The starting design is an antibody Fv that sits across a helix and a neighbouring strand of its target, a PqqD family protein from an Omnitrophica bacterium. All structures and binding effects described here come from a model's predictions, and none has been measured.

Target sequence: MISKRMCRNEAIAWNVIEDKAVLLDRAEGRAIILNEVGSYIWRSLDTKMAASEIIALVSQHFNSGNIRIEKDIRFFLDELLRRDLIRMEEG

Starting design: VH: QVQLVQSGSEVKKPGASVTVSCKASGYTFSSAIIHWVRQAPGQGLEWIGWIYPGDGETNYGQKFEDRVSMTRETSISTAYMELRSLRSDDTAVYYCLTRNSFFDQLLEYWGQGTLVTVSS VL: DIQMTQSPSTLSASVGDRVTITCRASQTVNNELAWYQQKPGKAPNILIYKASNLGNGVPARFSGGGSGTEFTLTISGLQPDDFATYYCQQTYSDTWTFGQGTKVEIK

The predicted pose of the binder on its target:
């Protein structure tokens, strides 16, 4: 099993307001606001990344060592995928 | 719209086991950790552990590690917490909870609680 | 486990008062500190997360401060709805721990 890389859906309009990423979710017809960590993840996807790379980056940047952080990030990424805000790419 | 609905109250004798259920709706059940917390009458809050329904991984508090089992049934979006070898000091309200971690609106959702009474 | 110690255990106050509750951790929890309000017969409700961020729908009279090992919850202009028990919680480590609680009572 090769971990697939993720990238932002280029059709999603977004901007940073008060250090938080604000995304236009056209499927729901509303804006989605990400918190500090969510915004960091979103902005890091300027480079295509696998989930494991995102987890390492976040854990190091926020000095987080608890074992829940991996699952919290995977949940967040799954929510972004489900909303078509990010997409999986073939390796 | 996230909702956690727990099973009804239980009365048990010492030495028995109890299983509390927690049915989730309004989000992708397999993706979010479910935590279990209890509160004895007139006492503070005590964390028991968590389960990740996606793969069934668990992390238990040291106090409970030998007596607790957390499982889930993904097809009905339900988590379970079994506590074995019950004692009178296990009498408590048991809560399940989940949280949305990386959106701006940090929301934490609690079940309504399940009273488990252990009496001789 | 990281021990969380609240003070005071009980606090008597009047409507309109400014009250402060302190939470002390046995080791650093950085900013991974939450405050909960609980009323009798109900589940706890989150007030503050990451030390100082208000939860959804929480009135602005609630504020959180501190970092590392010392944290405060302040209620400015206490209202009748605020007579409850308050708990701090660290979420820094793999095992969550709660303070023993502070009951805020009407004077």
């Amino acid at each position: 099993m090769i971990s697939k890389r993720m990238c932002r859906n280029e059709a999603i309009a977004w901007n940073v307001i008060e250090d938080k990423a604000v995304l236009l979710d056209r499927a729901e017809g509303r804006a989605i606001i990400l918190n500090e960590v969510g915004s960091y993840i979103w902005r890091s996807l300027d480079t295509k990344m696998a989930a494991s790379e995102i987890i390492a980056l976040v854990s190091q940047h926020f000095n987080s060592g608890n074992i829940r952080i991996e699952k919290d990030i995977r949940f967040f990424l799954d929510e972004l995928l489900r909303r078509d805000l990010i997409r999986m790419e073939e390796g | 719209q996230v909702q956690l609905v727990q099973s009804g109250s239980e009365v048990k004798k010492p030495g028995a086991s109890v299983t509390v259920s927690c049915k989730a709706s309004g989000y992708t059940f397999s993706s979010a950790i479910i935590h279990w917390v209890r509160q004895a009458p007139g006492q503070g809050l005590e964390w028991i552990g968590w389960i990740y329904p996606g793969d069934g991984e668990t992390n238990y508090g040291q106090k409970f590690e030998d007596r607790v089992s957390m499982t889930r049934e993904t097809s009905i979006s339900t988590a379970y917490m079994e506590l074995r070898s019950l004692r009178s000091d296990d009498t408590a309200v048991y809560y399940c909870l989940t949280r949305n971690s990386f959106f701006d609106q940090l929301l934490e959702y609690w079940g309504q609680g399940t009273l488990v009474t252990v009496s001789s | 486990d990281i021990q969380m110690t609240q003070s005071p255990s009980t606090l008597s106050a009047s409507v309109g008062d400014r009250v402060t509750i302190t939470c002390r951790a046995s080791q650093t929890v950085n900013n991974e500190l939450a405050w909960y309000q609980q009323k009798p017969g109900k589940a706890p409700n989150i007030l503050i997360y990451k030390a100082s961020n208000l939860g959804n729908g929480v009135p602005a009279r609630f504020s959180g401060g501190g970092s590392g090992t010392e944290f405060t919850l302040t209620i400015s202009g206490l209202q009748p709805d605020d007579f409850a028990t308050y708990y701090c919680q660290q979420t820094y480590s793999d095992t969550w721990t709660f303070g023993q609680g502070t009951k805020v009572e009407i004077k």

Antibody residues are marked HC (heavy chain) or LC (light chain), while unmarked residues belong to the target. Numbering runs sequentially along each chain.

CDR-H3 reaches between helix and strand, where HC Phe102 and HC Phe103 meet largely hydrophobic surfaces and HC Asp104 pairs with Lys20. Along the helix, CDR-H1 covers Phe75, CDR-H2 surrounds Lys71, and CDR-L3 holds Arg68. Each round tests replacements on the parent, the best design so far.

## Round 1: HC 31 and LC 91

HC serine 31 to tyrosine is paired with LC threonine 91 to aspartate. The serine touches Phe75 and hydrogen-bonds to Asp78, and the threonine's backbone bonds to Arg68.

The variant scores below the parent and is dropped. HC Tyr31 lies against Phe75 and Asp78, and LC Asp91 adds a salt bridge to Arg68, but LC Trp96 loses touch with that arginine. Either replacement could be responsible.

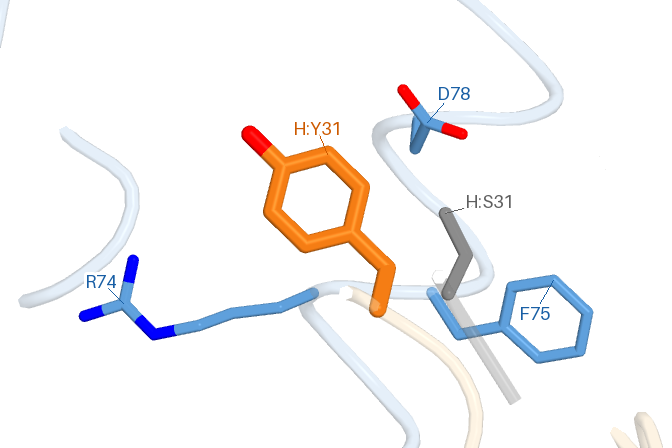
HC serine 31 to tyrosine beside Arg74, Phe75 and Asp78, with the old side chain gray, the new one orange and target residues blue. Here and below, any dashes link polar atoms that lie close in one sampled model; the text counts only contacts that most of the models share.

## Round 2: HC 100

The replacement is HC asparagine 100 to lysine, at a CDR-H3 position with no consistent target contact.

Predicted binding is weaker, so the parent stays. The lysine reaches Phe75 but also approaches Arg82 and Arg83, whose positive charges probably repel it in this setting.

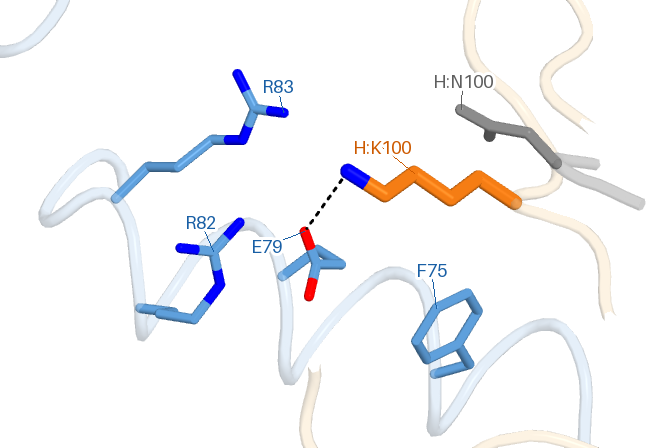
HC asparagine 100 to lysine, with Phe75, Glu79, Arg82 and Arg83.

## Round 3: HC 31 and HC 101

HC serine 31 to tyrosine now accompanies HC serine 101 to proline. The first serine contacts Phe75 and Asp78, and the second makes a backbone hydrogen bond to Asn35.

This pair comes out ahead in the prediction and becomes the parent. HC Tyr31 rests on Asp78, which gains a hydrogen bond from HC Thr28. HC Pro101 keeps the Asn35 bond and adds contact with Asp72. Proline may also stiffen the loop usefully, though neither replacement can be credited alone.

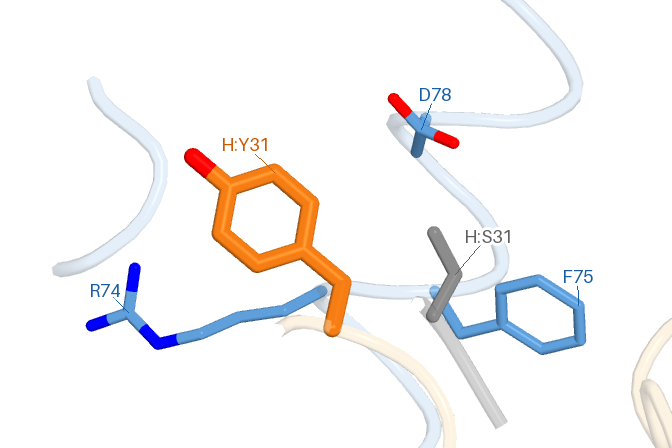
HC serine 31 to tyrosine, with Arg74, Phe75 and Asp78.

## Round 4: LC 91

LC threonine 91 to aspartate is tested by itself. The threonine bonds to Arg68 through its backbone.

Predicted affinity decreases sharply, and the variant is discarded. The backbone bond survives and a salt bridge to Arg68 appears, so the contacts do not explain the loss. Perhaps stripping water from the carboxylate costs more than the bridge repays.

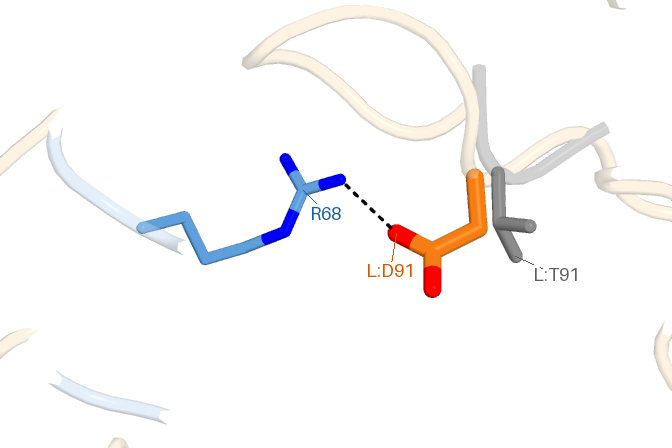
LC threonine 91 to aspartate beside Arg68.

## Round 5: HC 102

HC phenylalanine 102 to serine alters a residue whose ring sits among Val37, Ile69, Asp72, Ile73 and Phe76, and whose backbone pairs with Asn35.

The design scores far below the parent and is set aside. The model finds no reliable pose, probably because a small polar side chain cannot fill this hydrophobic pocket.

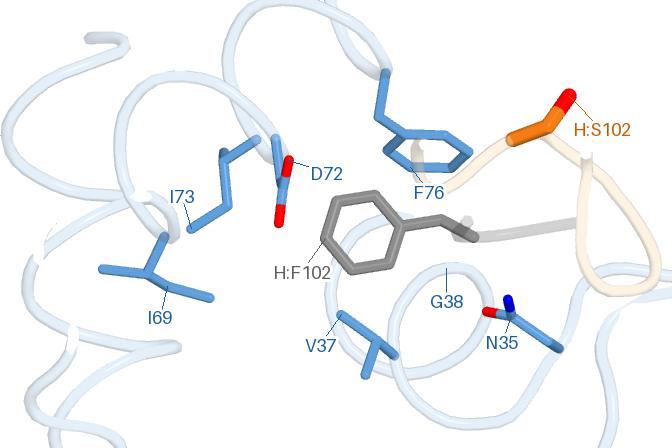
HC phenylalanine 102 to serine, with Asn35, Val37, Gly38, Ile69, Asp72, Ile73 and Phe76.

## Round 6: HC 27

HC tyrosine 27 to arginine exchanges a CDR-H1 ring that leans on Phe75 for a positive charge.

Predicted binding is much weaker, and the tyrosine stays. The arginine leaves Phe75 and lies near Arg82, apparently trading aromatic packing for repulsion.

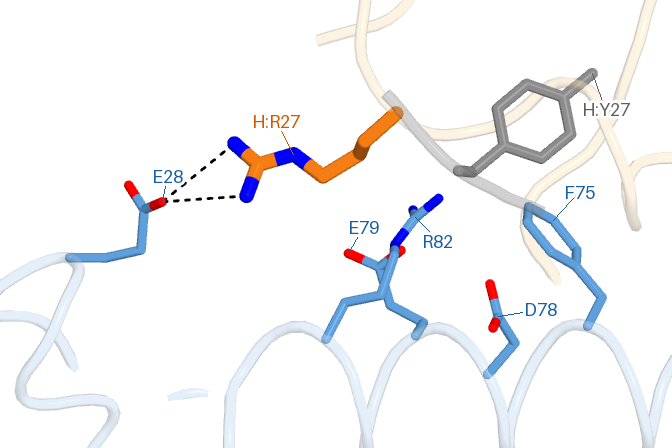
HC tyrosine 27 to arginine, with the target's Glu28, Phe75, Asp78, Glu79 and Arg82.

## Round 7: HC 103 and LC 94

HC phenylalanine 103 to tyrosine comes with LC aspartate 94 to tyrosine. The phenylalanine contacts Ile32, Leu34, Phe76 and Glu79. In this parent, the aspartate touches Ile67 and forms a salt bridge with Arg68.

The pair falls far behind in the prediction and is not kept. No dependable pose emerges. Removing the charge that pairs with Arg68 is a plausible cause, but this round cannot separate the replacements.

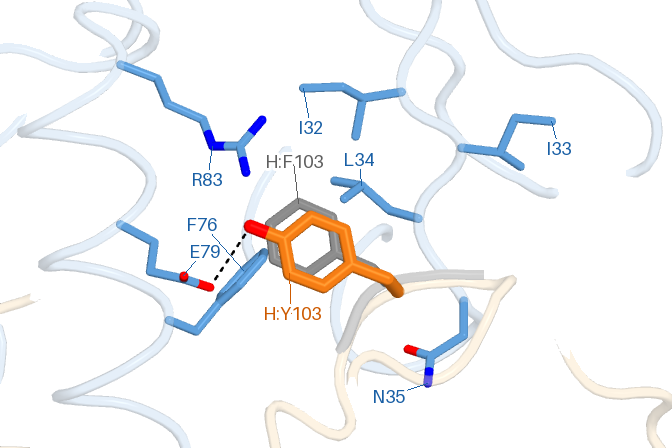
HC phenylalanine 103 to tyrosine, with Ile32, Ile33, Leu34, Asn35, Phe76, Glu79 and Arg83.

## Round 8: HC 27 and HC 28

HC tyrosine 27 to aspartate joins HC threonine 28 to valine. The tyrosine lies on Phe75, while the threonine bonds to Asp78 through both backbone and side chain.

Together they are predicted to destabilize the complex greatly, so the parent stands. HC Asp27 finds no lasting partner, HC Val28 only grazes Phe75, and HC Tyr31 leaves Asp78. CDR-H1 seems to lose much of its hold on the helix.

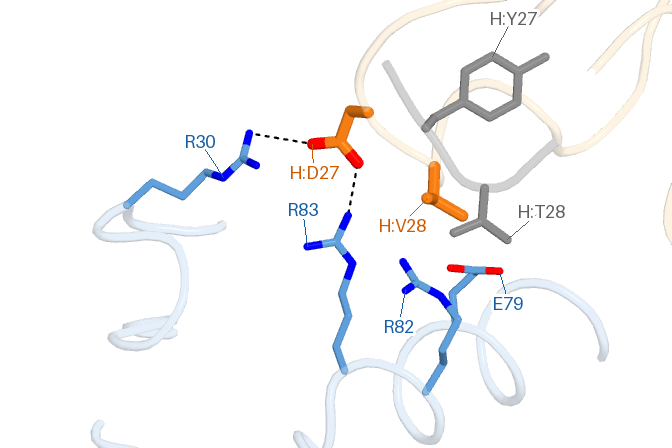
HC threonine 28 to valine and HC tyrosine 27 to aspartate, with Arg30, Glu79, Arg82 and Arg83, and the old binder overlaid on the new pose.

## Round 9: HC 99

HC arginine 99 to glycine removes a CDR-H3 side chain that has only marginal contact with Phe75.

Predicted affinity decreases steeply, the pose becomes uncertain, and the arginine is retained. So little target contact cannot explain this. The arginine may support the loop's shape, which a flexible glycine would loosen.

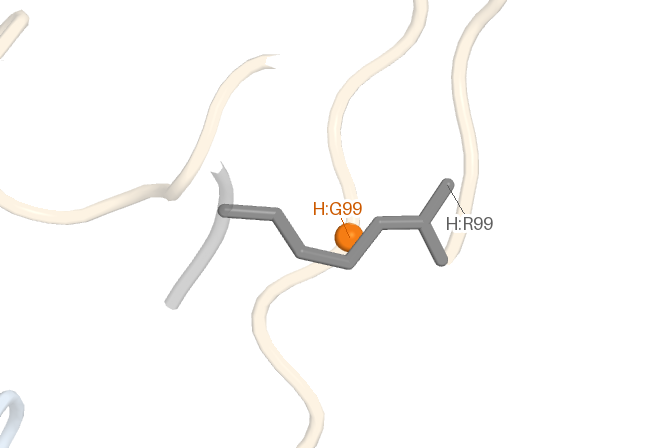
HC arginine 99 to glycine, with no target residue near enough to draw.

## Round 10: HC 28 and HC 104

HC threonine 28 to isoleucine is combined with HC aspartate 104 to glutamate. The threonine hydrogen-bonds to Asp78. The aspartate forms a salt bridge with Lys20 and pairs its backbone with that of Ile33.

The combination scores below the parent and goes no further. HC Glu104 preserves the aspartate's contacts, whereas HC Ile28 touches Asp78 without bonding to it. The lost hydrogen bonds are the visible suspect, though the longer acid could also carry a cost.

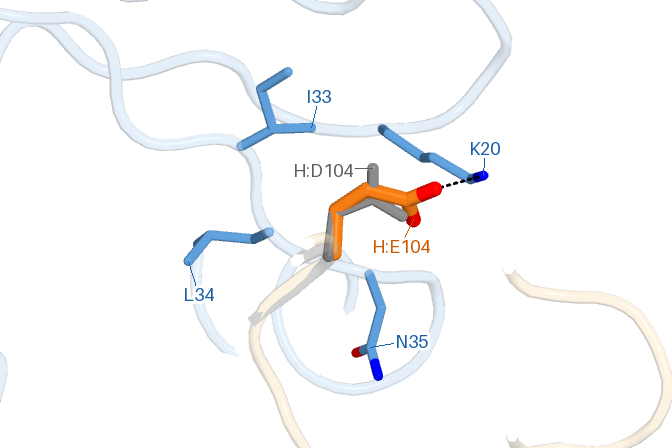
HC aspartate 104 to glutamate, with Lys20, Ile33, Leu34 and Asn35.

## Round 11: HC 102 and HC 104

HC phenylalanine 102 to isoleucine, in the hydrophobic pocket beside Val37 and Phe76, accompanies HC aspartate 104 to glutamate, at the contact with Lys20 and Ile33.

Predicted binding is far weaker, and neither is carried forward. The glutamate again keeps its partners, while the isoleucine retains most pocket contacts but misses Ile69. A shorter, branched side chain may fill the pocket less well, although its effect is not isolated here.

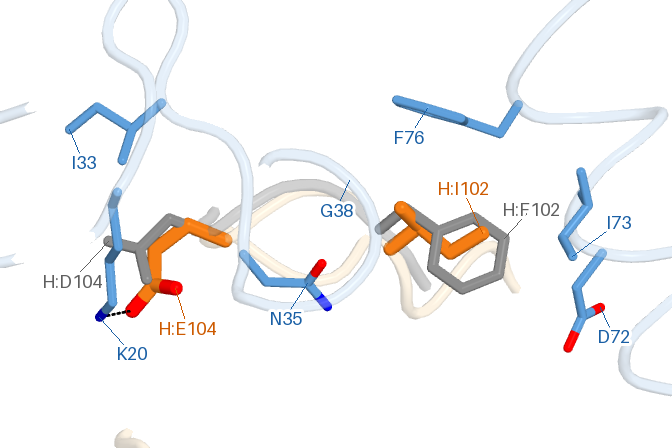
HC phenylalanine 102 to isoleucine and HC aspartate 104 to glutamate, with Lys20, Ile33, Asn35, Gly38, Asp72, Ile73 and Phe76.

## Round 12: HC 100

Next is HC asparagine 100 to leucine. In the current parent, this asparagine lies against Phe75 and Phe76.

The variant comes out far behind in the prediction and is dropped. The model cannot place it with confidence. Despite the aromatic neighbours, this position may need a polar tip, since Glu79 is also close.

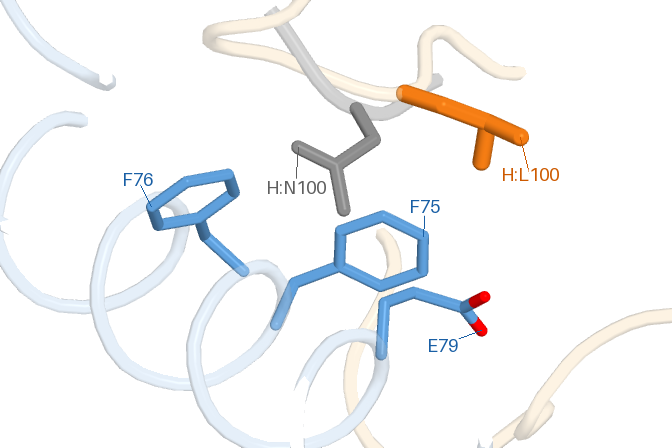
HC asparagine 100 to leucine, with Phe75, Phe76 and Glu79.

## Round 13: HC 32

HC alanine 32 to leucine enlarges a CDR-H1 side chain that sits against Phe75.

This is predicted to destabilize the complex severely, so the alanine remains. No trustworthy pose is found, which suggests that the space has little room beyond a methyl group.

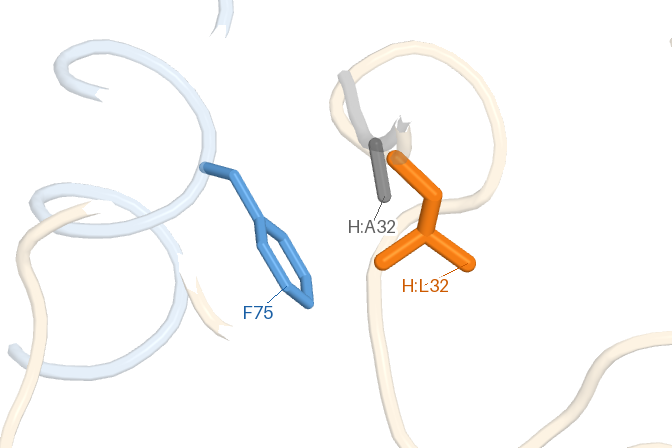
HC alanine 32 to leucine beside Phe75, with the variant overlaid on the earlier design's pose.

## Round 14: LC 94

LC aspartate 94 to glutamine neutralizes the residue that touches Ile67 and forms a salt bridge with Arg68.

Predicted affinity decreases, leaving the parent in place. The glutamine merely brushes both residues. The lost charge pair is the likely reason, which would also fit round 7.

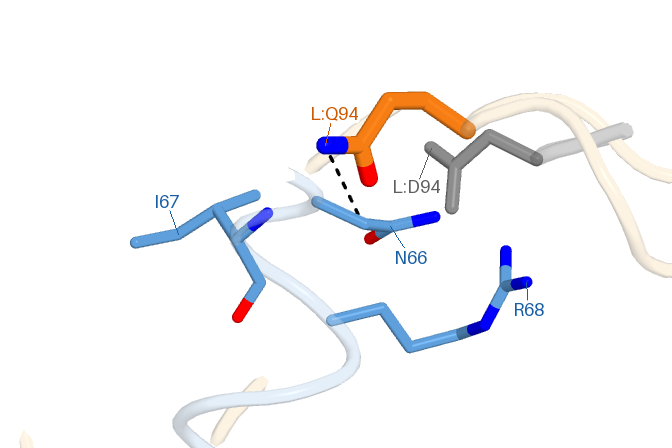
LC aspartate 94 to glutamine, with Asn66, Ile67 and Arg68.

## Round 15: HC 100 and HC 102

HC asparagine 100 to leucine is paired with HC phenylalanine 102 to glycine. The asparagine touches Phe75 and Phe76, and the phenylalanine occupies the pocket beside Asn35.

The result scores far below the parent and is discarded. The leucine contacts Phe75, but the glycine only skims Asn35, whose backbone now pairs with HC Phe103. The loop appears to slip once its anchoring ring is gone, though the leucine alone was already costly.

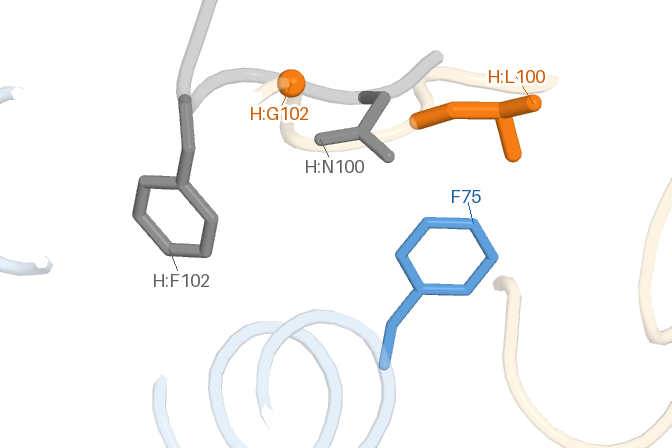
HC phenylalanine 102 to glycine and HC asparagine 100 to leucine, with Phe75, and the old binder overlaid on the new pose.

## Round 16: HC 98 and HC 103

HC threonine 98 to serine comes with HC phenylalanine 103 to glutamate. The threonine scarcely reaches Phe75, while the ring contacts Ile32, Leu34, Phe76 and Glu79.

Predicted binding is much weaker, and the parent is unchanged. There is no reliable pose to inspect. A carboxylate would plausibly suit neither the hydrophobic patch nor Glu79, but the serine may contribute too.

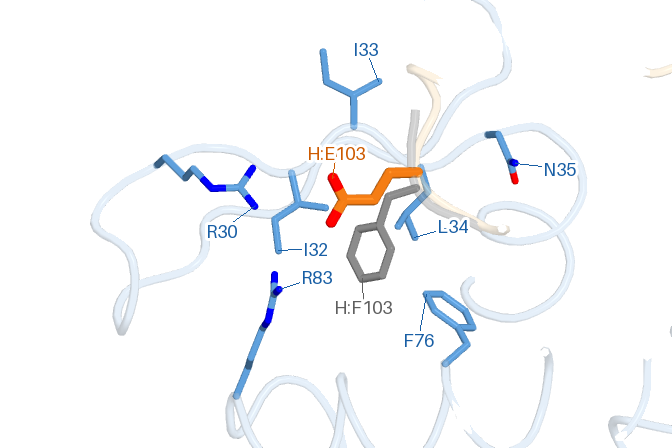
HC phenylalanine 103 to glutamate, with Arg30, Ile32, Ile33, Leu34, Asn35, Phe76 and Arg83.

## Round 17: HC 103

HC phenylalanine 103 to tyrosine, tested alone, adds a hydroxyl to the ring that meets Ile32, Leu34, Phe76 and Glu79.

Predicted affinity increases, and this design becomes the parent. The tyrosine keeps the hydrophobic contacts and hydrogen-bonds to Glu79, as HC Asn100 now does too. It seems to suit a hydrophobic patch with a polar rim. The loss in round 7 therefore points to LC Tyr94, alone or in combination.

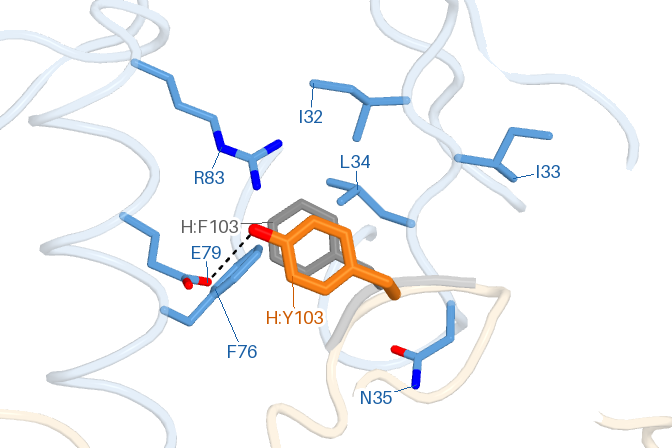
HC phenylalanine 103 to tyrosine, with Ile32, Ile33, Leu34, Asn35, Phe76, Glu79 and Arg83.

## Round 18: HC 100

HC asparagine 100 to lysine is tried on the new parent, where the asparagine touches Phe75 and hydrogen-bonds to Glu79.

The replacement is predicted to stabilize the complex and is kept. The lysine lies along Phe75 and forms a salt bridge with Glu79, although Arg83 remains close. HC Pro101 gains contact with Phe75 and loses its Asn35 bond. In round 2 the same lysine made no such bridge, so the intervening replacements probably position it better.

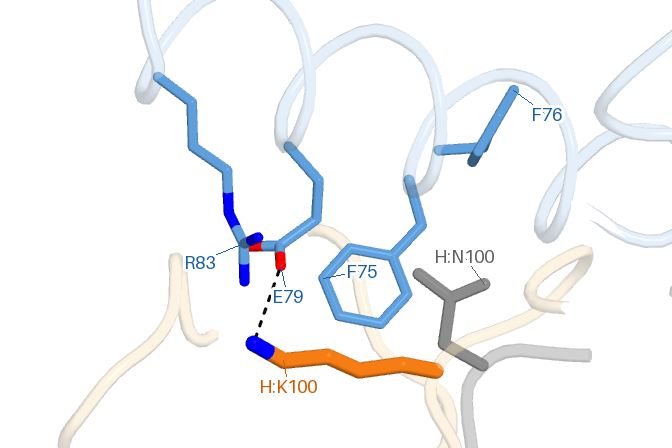
HC asparagine 100 to lysine, with Phe75, Phe76, Glu79 and Arg83.

## The resulting design

The best design comes from round 18 and carries HC Tyr31, HC Lys100, HC Pro101 and HC Tyr103. Its modelled interface is confident, and it scores far above the start in the prediction.

Final design: VH: QVQLVQSGSEVKKPGASVTVSCKASGYTFSYAIIHWVRQAPGQGLEWIGWIYPGDGETNYGQKFEDRVSMTRETSISTAYMELRSLRSDDTAVYYCLTRKPFYDQLLEYWGQGTLVTVSS VL: DIQMTQSPSTLSASVGDRVTITCRASQTVNNELAWYQQKPGKAPNILIYKASNLGNGVPARFSGGGSGTEFTLTISGLQPDDFATYYCQQTYSDTWTFGQGTKVEIK

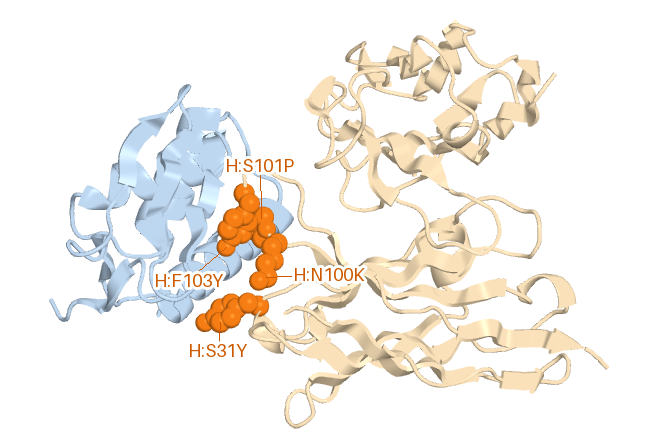
The whole final complex, with the target pale blue, the binder pale orange and side chains that differ from the start as orange spheres.

The predictions favor an interface built around CDR-H3. HC 102 needs a large aromatic ring in the pocket lined by Val37, Ile41, Ile69, Ile73 and Phe76. HC 103 does best with tyrosine against Ile32, Leu34 and Phe76, although its hydrogen bond to Glu79 is not seen in the final model. Lysine at HC 100 is favored when it can pair with Glu79, as it does alongside HC Tyr31, HC Pro101 and HC Tyr103.

Along the helix, the predictions favor a ring at HC 27 and a small residue at HC 32 against Phe75, with a hydrogen-bond donor at HC 28 for Asp78. Acids at LC 94, HC 57 and HC 104 pair with Arg68, Lys71 and Lys20, respectively, though HC 57 was never varied.

The predictions disfavor shrinking HC Phe102, leucine at HC 32 or HC 100, glycine at HC 99, and neutralizing LC Asp94. They also argue against an unpaired positive charge near Arg82 and Arg83, and against an acid at LC 91, even though it forms a salt bridge.